# Shaping a minibinder against a GNAT family acetyltransferase

Our target was a GNAT family N-acetyltransferase from Alphaproteobacteria, or possibly one domain of it, and our binder was a miniprotein of 81 residues. Every structure and outcome here was computed, and none was measured at the bench.

The target sequence: MRIEQAIAIAKHDEHRLVRFMERRSRFLDGLDWDALPEQTAREASMLDDLLDADLAESASYVTWLEGCVAMGVEDIVGVVRFEPGPRPWQLAWVTL

The starting binder: DFIDEMFERMKEIVEENVPNPIVRRRIIRVLRILVKNVRRRRKYRGMSREETIEKLERIFERVLKSFLPPEQVLDLLAKLQ

This is the structural model for those sequences.
């Protein structure tokens, strides 16, 4: 795979993750938290932690690829993908 | 407020200790996004000041670990104290 293509894919994944986090945040702000179990807030906070880590890793990966270009790398075997939302059951939680 | 003060301190530490300007800028951008989200978490989770400070410290560590070697991460975390 050409490294320019891999960078474009990695940047697209980072942008998707940021937009997902923004949409999720607006959804969470619209919930009536007083009417929901406290466990719901804890689960939302745990998923926030996972998304924070994913964004940090995604941004680091883009930065690492750009450093590889500066070192003269033209091709790589494949690109690491960063998808928003972990397992399907956690995605169902987010969409309530 | 103290969240903005902590973010400005994190930014200062990164600016003084990360020489690569591309890495430095990327760290600060990610930190800005994550710190903004902490304000929102306080609203719906009801976090105390102390819980918020601990979360901000963990965010700083999490981001630094993604970009920097472990020895440097420990050095920079110590400066936040």
């Amino acid at each position: 795979m050409r490294i320019e293509q891999a960078i474009a894919i990695a940047k697209h994944d980072e942008h998707r993750l940021v937009r997902f986090m923004e949409r999720r945040s607006r959804f969470l702000d619209g919930l009536d938290w007083d009417a929901l179990p406290e466990q719901t807030a804890r689960e939302a906070s745990m998923l926030d932690d996972l998304l924070d880590a994913d964004l940090a890793e995604s941004a680091s990966y883009v930065t690492w690829l750009e450093g590889c270009v500066a070192m003269g790398v033209e091709d790589i075997v494949g690109v690491v993908r960063f998808e928003p939302g972990p397992r399907p059951w956690q995605l169902a939680w987010v969409t309530l | 407020d103290f969240i903005d003060e902590m973010f400005e301190r994190m930014k200062e530490i990164v600016e003084e200790n990360v020489p690569n300007p591309i890495v430095r800028r990327r760290i600060i951008r990610v930190l800005r996004i994550l710190v903004k989200n902490v304000r929102r978490r306080r609203k719906y989770r009801g976090m105390s000041r102390e819980e918020t400070i601990e979360k901000l410290e963990r965010i700083f560590e999490r981001v630094l670990k993604s970009f920097l070697p472990p020895e440097q991460v420990l050095d920079l975390l110590a400066k936040l104290q």

The site was helical and rich in acids, among them target E14, E22, D29, D48, D49, D52 and E57. Alongside these lay nonpolar target residues such as V18, M21, W33, A53 and L55. The binder faced this surface with its second and third helices. We will compare each variant with its parent sequence, meaning the best design up to that point.

## The contact faces of helices 2 and 3

The first variant combined R29K, I33L and R62N, and the change hurt predicted binding. On helix 2, binder R29 had formed a salt bridge with target E14, which lysine did not keep, and leucine only grazed target L55, where I33 had rested. On helix 3, asparagine lost the hold R62 had on target A53 and E57. We cannot blame any one swap, and the parent stayed.

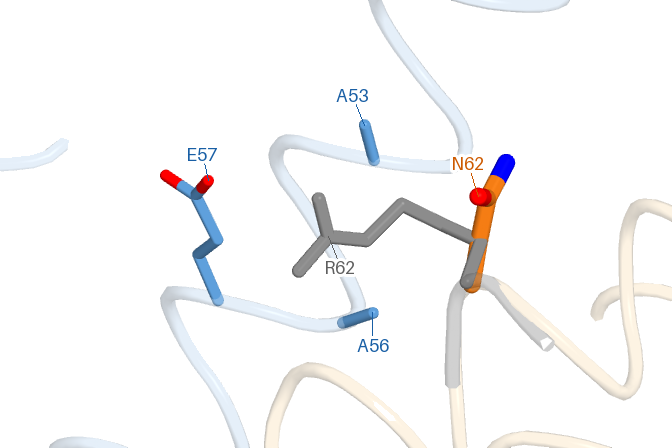
Binder R62N beside target A53, A56 and E57, with the old side chain gray, the new one orange and target residues blue. Only one of the repeated predictions is pictured each time, with dashes for its possible hydrogen bonds; the text goes by what most predictions agree on, which may be fewer bonds.

With K55Q, the modelled grip on the target tightened. This helix 3 lysine had paired with target D49, whereas glutamine made no lasting contact. Elsewhere, binder R41 also let go of target D49, while binder R45 gained packing against target W33 and a salt bridge to D48. That rearrangement may have outweighed the losses. K55Q was carried forward.

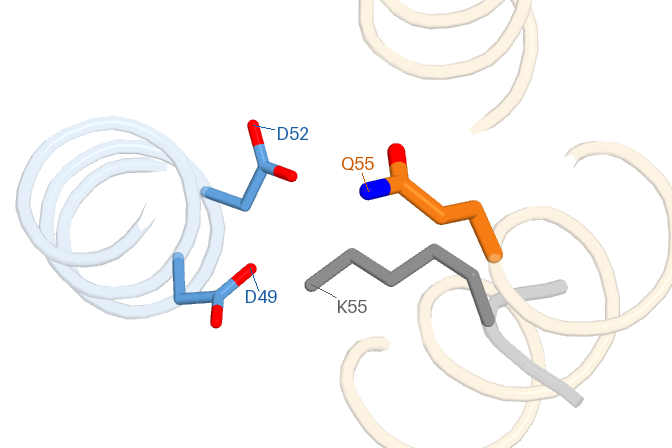
Binder K55Q with target D49 and D52.

Next came R29A, L34S and R41K, and this variant was predicted to underperform the parent sequence by a wide margin. Alanine could not pair with target E14, and serine only brushed target D52, where leucine had sat. Binder R41 had bridged target D48 and D52, but lysine turned to target D49 and S45. Any of these helix 2 losses could have contributed.

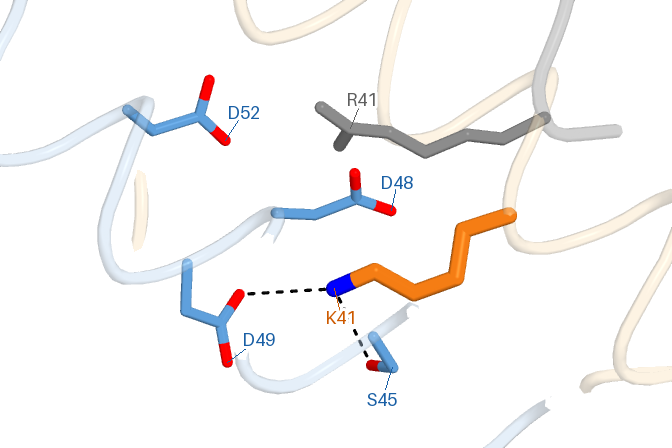
Binder R41K among target S45, D48, D49 and D52.

Checked in silico, R42K looked like a wash. Neither side chain at this helix 2 position held a steady contact with the target, which probably explains the indifference. The swap was set aside.

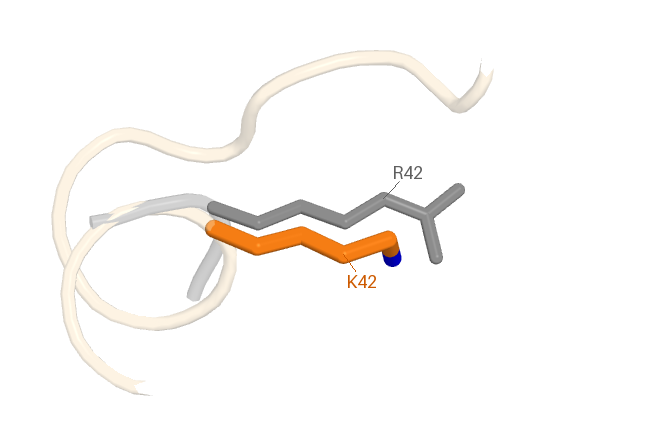
Binder R42K, with no target residue near enough to draw.

## The ends and flanks of the interface

The I22T change hurt predicted binding badly. Binder I22, early in helix 2, had only skimmed target T63, and threonine made no stable contact. Yet the whole pose moved: binder R29 left target E14 for E22, and binder I33 left target L55 for M21. The isoleucine may have helped seat the helix, though its faint contact does not explain so large an effect.

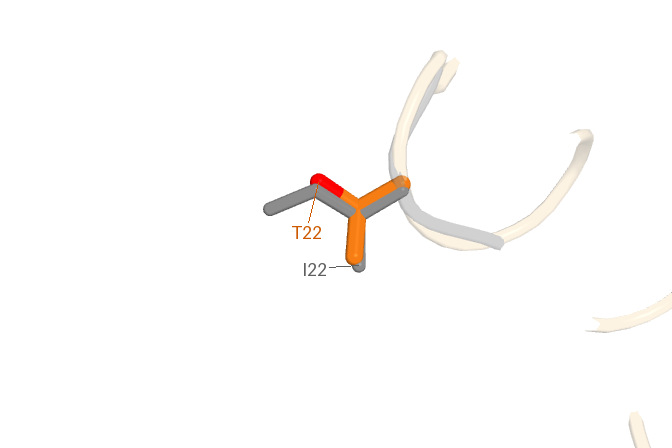
Binder I22T, with the old binder laid onto the new pose and no target residue close enough to show.

The computed grip of the R45L variant loosened. At the other end of helix 2, arginine had lain against target W33, hydrogen-bonded to S45 and paired with D48. Leucine offered only packing, against target A41 and S45. This spot seemed to suit a long side chain with a charged tip.

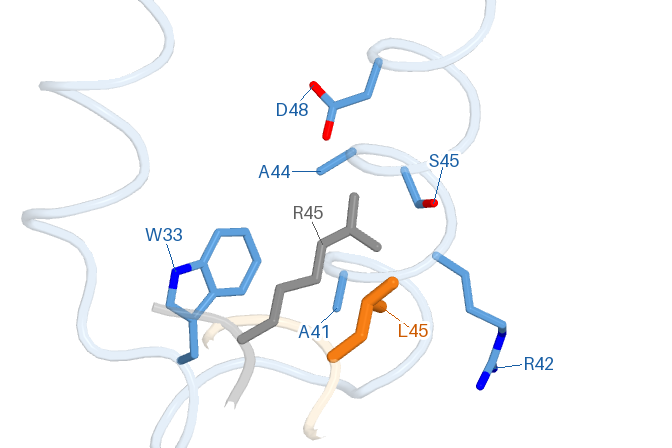
Binder R45L near target W33, A41, S45 and D48.

With R62Q, the binder fell far short of the parent sequence in the prediction. In this parent, the helix 3 arginine leaned on target A53, and glutamine found no steady partner. The pose slid much as it had with I22T, suggesting that contact here helped keep the binder in register.

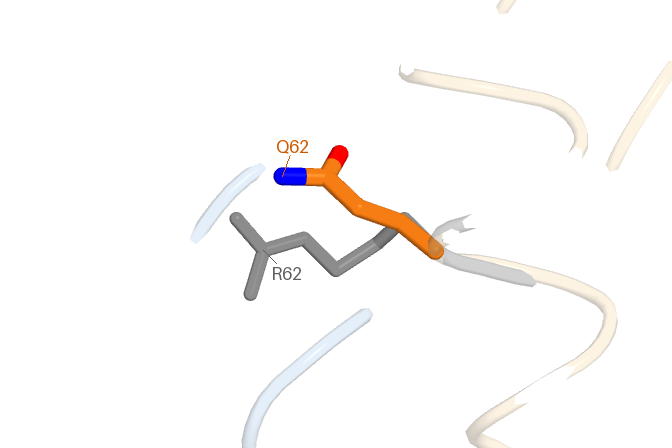
Binder R62Q, with the old binder overlaid on the new pose and no target residue within drawing range.

R29E looked like an upgrade in silico. Binder R29 had paired with target E14, while glutamate had no regular partner, so the contacts do not explain the gain. They do suggest that this salt bridge was dispensable. R29E joined K55Q in the parent sequence.

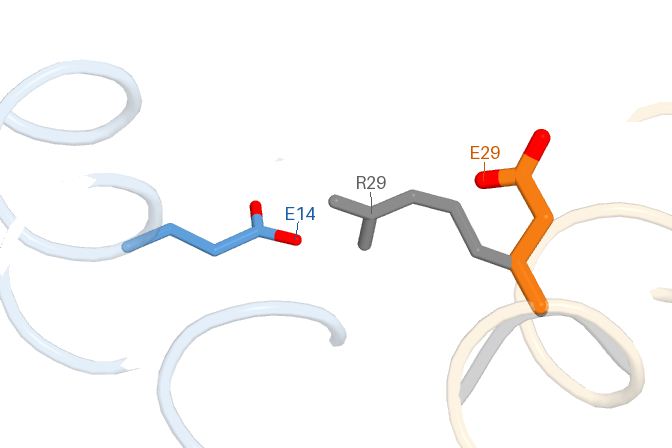
Binder R29E and target E14.

## The centre of the site, and a binder loop

Together, N37H, R41H and R45F hurt predicted binding severely. Binder N37 had lightly touched target M21, S25 and D52, and the two arginines had supplied salt bridges to target D48 and D52. Removing their charge opposite an acidic patch was a plausible cause, but the variant could not be placed reliably, leaving no new contacts to inspect.

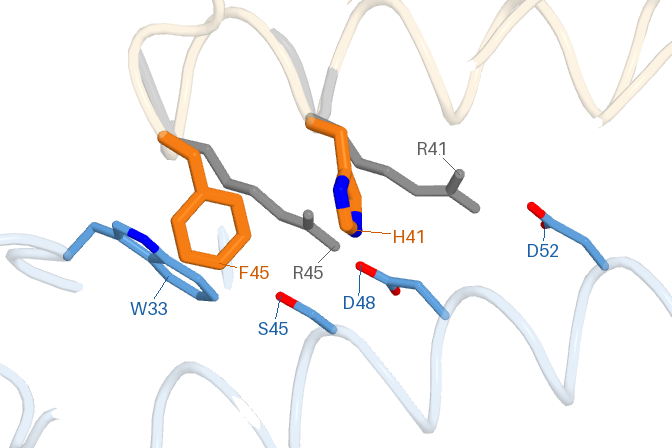
Binder R45F and R41H, laid onto the earlier design's pose, with target W33, S45, D48 and D52.

With N37L alone, the modelled grip loosened drastically, and again no trustworthy pose emerged. Leucine is close to asparagine in size but has no hydrogen-bonding side chain. In this parent, it may have been a poor neighbour for the polar target residues S25 and D52.

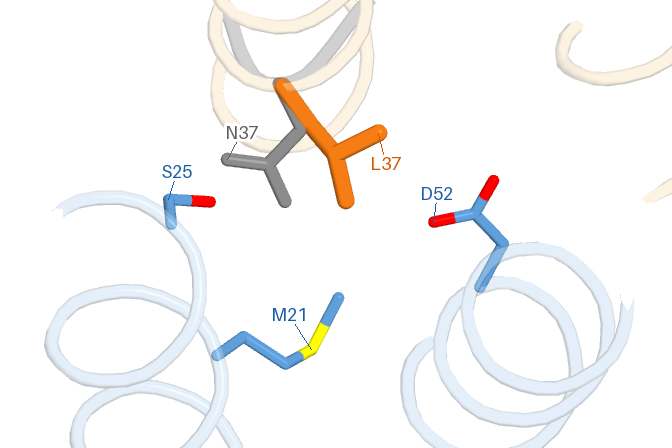
Binder N37L, laid onto the earlier design's pose, beside target M21, S25 and D52.

The variant carrying N37L, R58K and I59V was predicted to trail the parent sequence by a long way. On helix 3, binder R58 had just reached target D49, and binder I59 had just reached target D52. Conservative swaps at those positions did not offset the leucine, and the binder's placement remained uncertain.

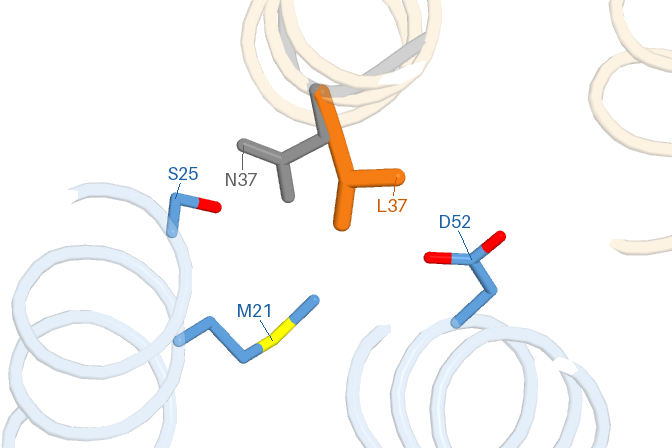
The N37L swap of this variant, overlaid on the earlier design's pose, with target M21, S25 and D52.

In the computation, P19S looked like an even trade. Serine generally frees the backbone compared with proline, but neither residue in this binder loop engaged the target steadily. The parent kept its proline.

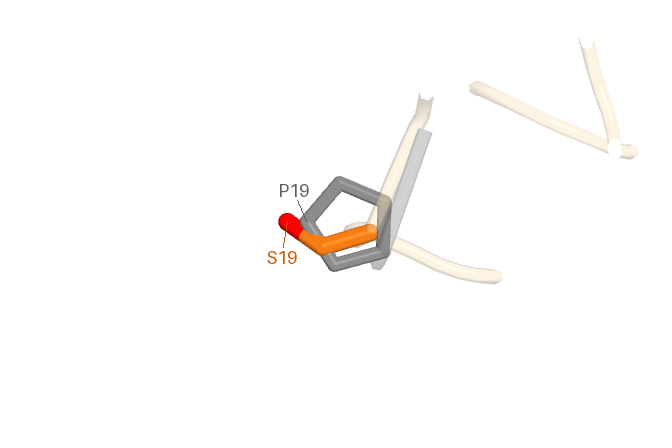
Binder P19S, with no target residue close enough to appear.

The L34A change did great harm to predicted binding. In the middle of helix 2, leucine had pressed against target D52, which alanine scarcely reached. Binder N37 gained a hydrogen bond to that aspartate, but more distant contacts went, including binder R26 with target T63 and binder R45 with target W33. Since serine also lost this packing, bulk at position 34 probably helped support the interface.

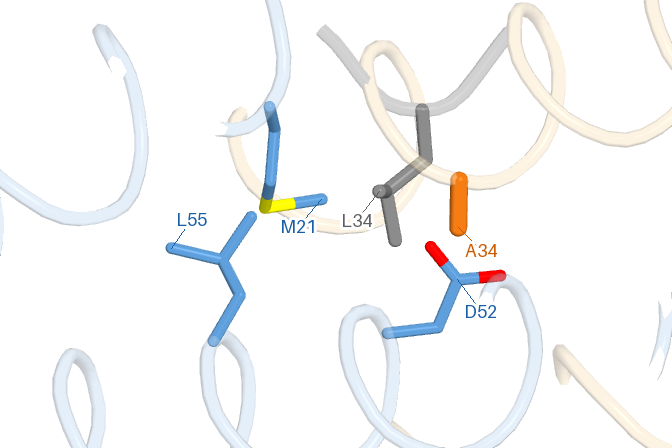
Binder L34A with target M21, D52 and L55.

## The nonpolar patch and the neighbouring acids

With I33M, K43T and R62L, the predicted grip neither tightened nor loosened. Methionine covered target V18 and L55 as isoleucine had, and threonine gave up a salt bridge to target D29. Leucine at binder position 62 kept contact with target A53 and added D52. Recall that asparagine and glutamine had both lost A53. Packing may therefore matter more than charge there, although the accompanying swaps could have hidden a cost. The parent was unchanged.

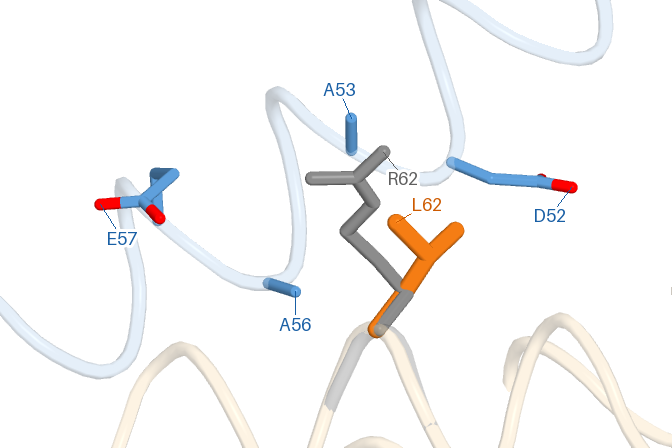
Binder R62L with target D52, A53, A56 and E57.

Then came N37L, R42K and I59K, and the binder outperformed the parent sequence in the prediction. Binder L37 settled against target M21, which asparagine had only brushed. Binder K59 formed salt bridges with target D49 and D52, where isoleucine had made only a glancing contact with D52. Position 42 still had no steady partner, and binder K36 gained a salt bridge to target E22.

Why did leucine fare so differently here? R42K had been neutral alone, so the likely difference was I59K. Perhaps the lysine satisfied target D52, letting a nonpolar side chain sit nearby, as isoleucine and valine could not. That remains an inference, because I59K was never tried alone. All three swaps were carried forward.

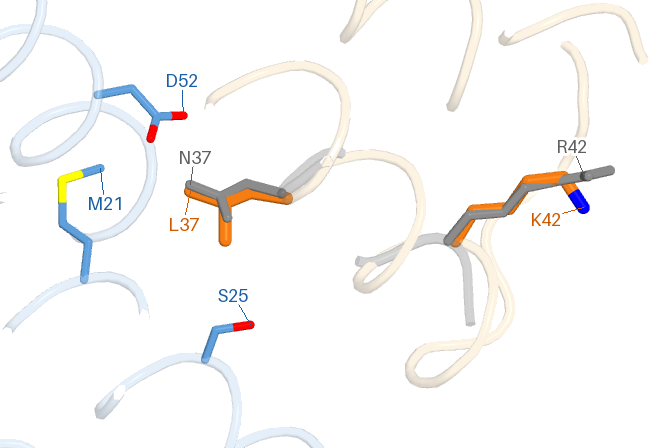
Binder N37L and R42K, with target M21, S25 and D52.

Checked in silico, I33Y came out about level. Tyrosine retained isoleucine's contacts with target V18 and L55, reached M21, and hydrogen-bonded to both the side chain and backbone of target E22. Those extra contacts brought no evident benefit, and isoleucine stayed.

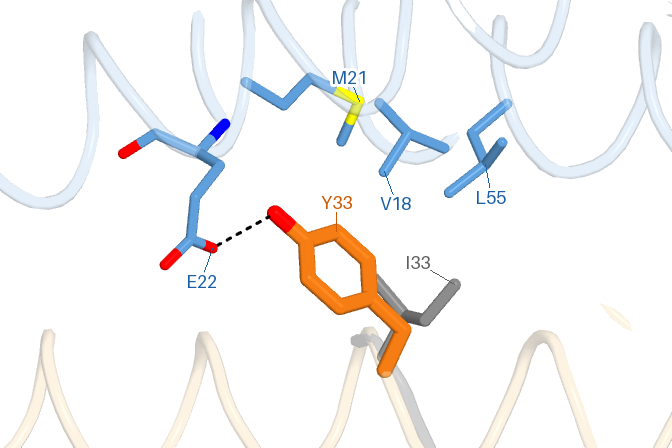
Binder I33Y among target V18, M21, E22 and L55.

The R58M change was neutral for predicted binding. In this parent, binder R58 paired with target D49, and methionine lost that link. The neighbouring binder K59 also engaged that aspartate, which may have made the arginine redundant. The swap was not kept.

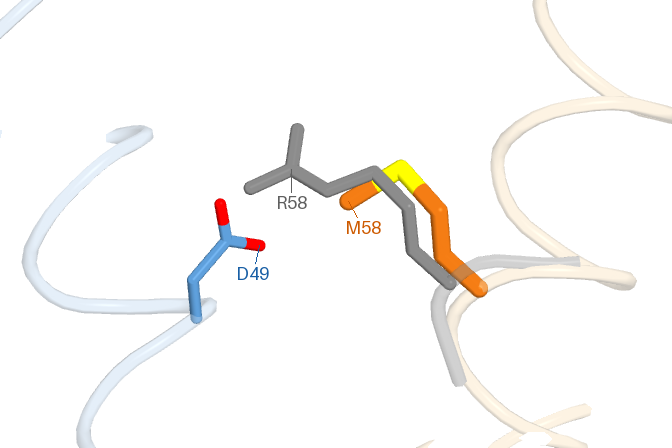
Binder R58M and target D49.

## The interface as a whole

The best design overall carried R29E, N37L, R42K, K55Q and I59K. It was predicted to bind far better than the start, and its interface was modelled with confidence.

Its sequence: DFIDEMFERMKEIVEENVPNPIVRRRIIEVLRILVKLVRRRKKYRGMSREETIEQLERKFERVLKSFLPPEQVLDLLAKLQ

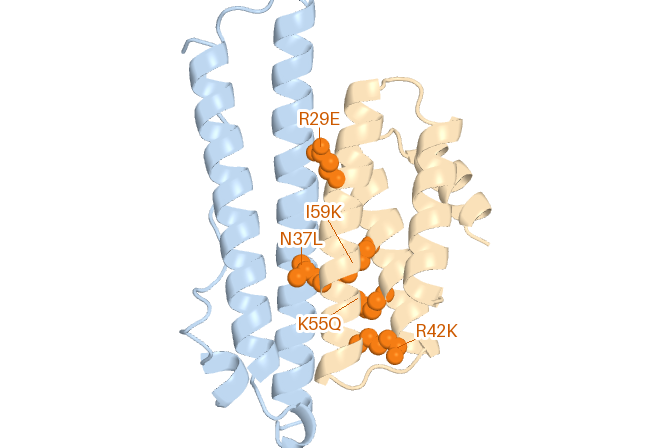
The whole final complex, with the target pale blue, the binder pale orange and side chains that differ from the start as orange spheres.

So what did this target want? The predictions favored long, positive side chains facing target D48, D49 and D52, supplied by binder R41, R45 and K59. They also favored nonpolar bulk along helix 2: isoleucine at 22, leucine at 34, and a residue at 33 able to cover target V18 and L55, where isoleucine, methionine and tyrosine all served. Leucine at 37, against target M21, was favored only in the combination that included K59.

On helix 3, the predictions favored a side chain at 62 that could rest against target A53. Binder S66 and F67 made contacts around target S60, though neither was varied.

Positive charge was not favored everywhere, since glutamate at binder position 29 and glutamine at 55 each beat a basic residue that had formed a salt bridge. By these predictions, the things to avoid in the binder were threonine at 22, a small residue at 34, a polar amide at 62, leucine at 37 without its accompanying swaps, and loss of the arginines facing the target's central acids.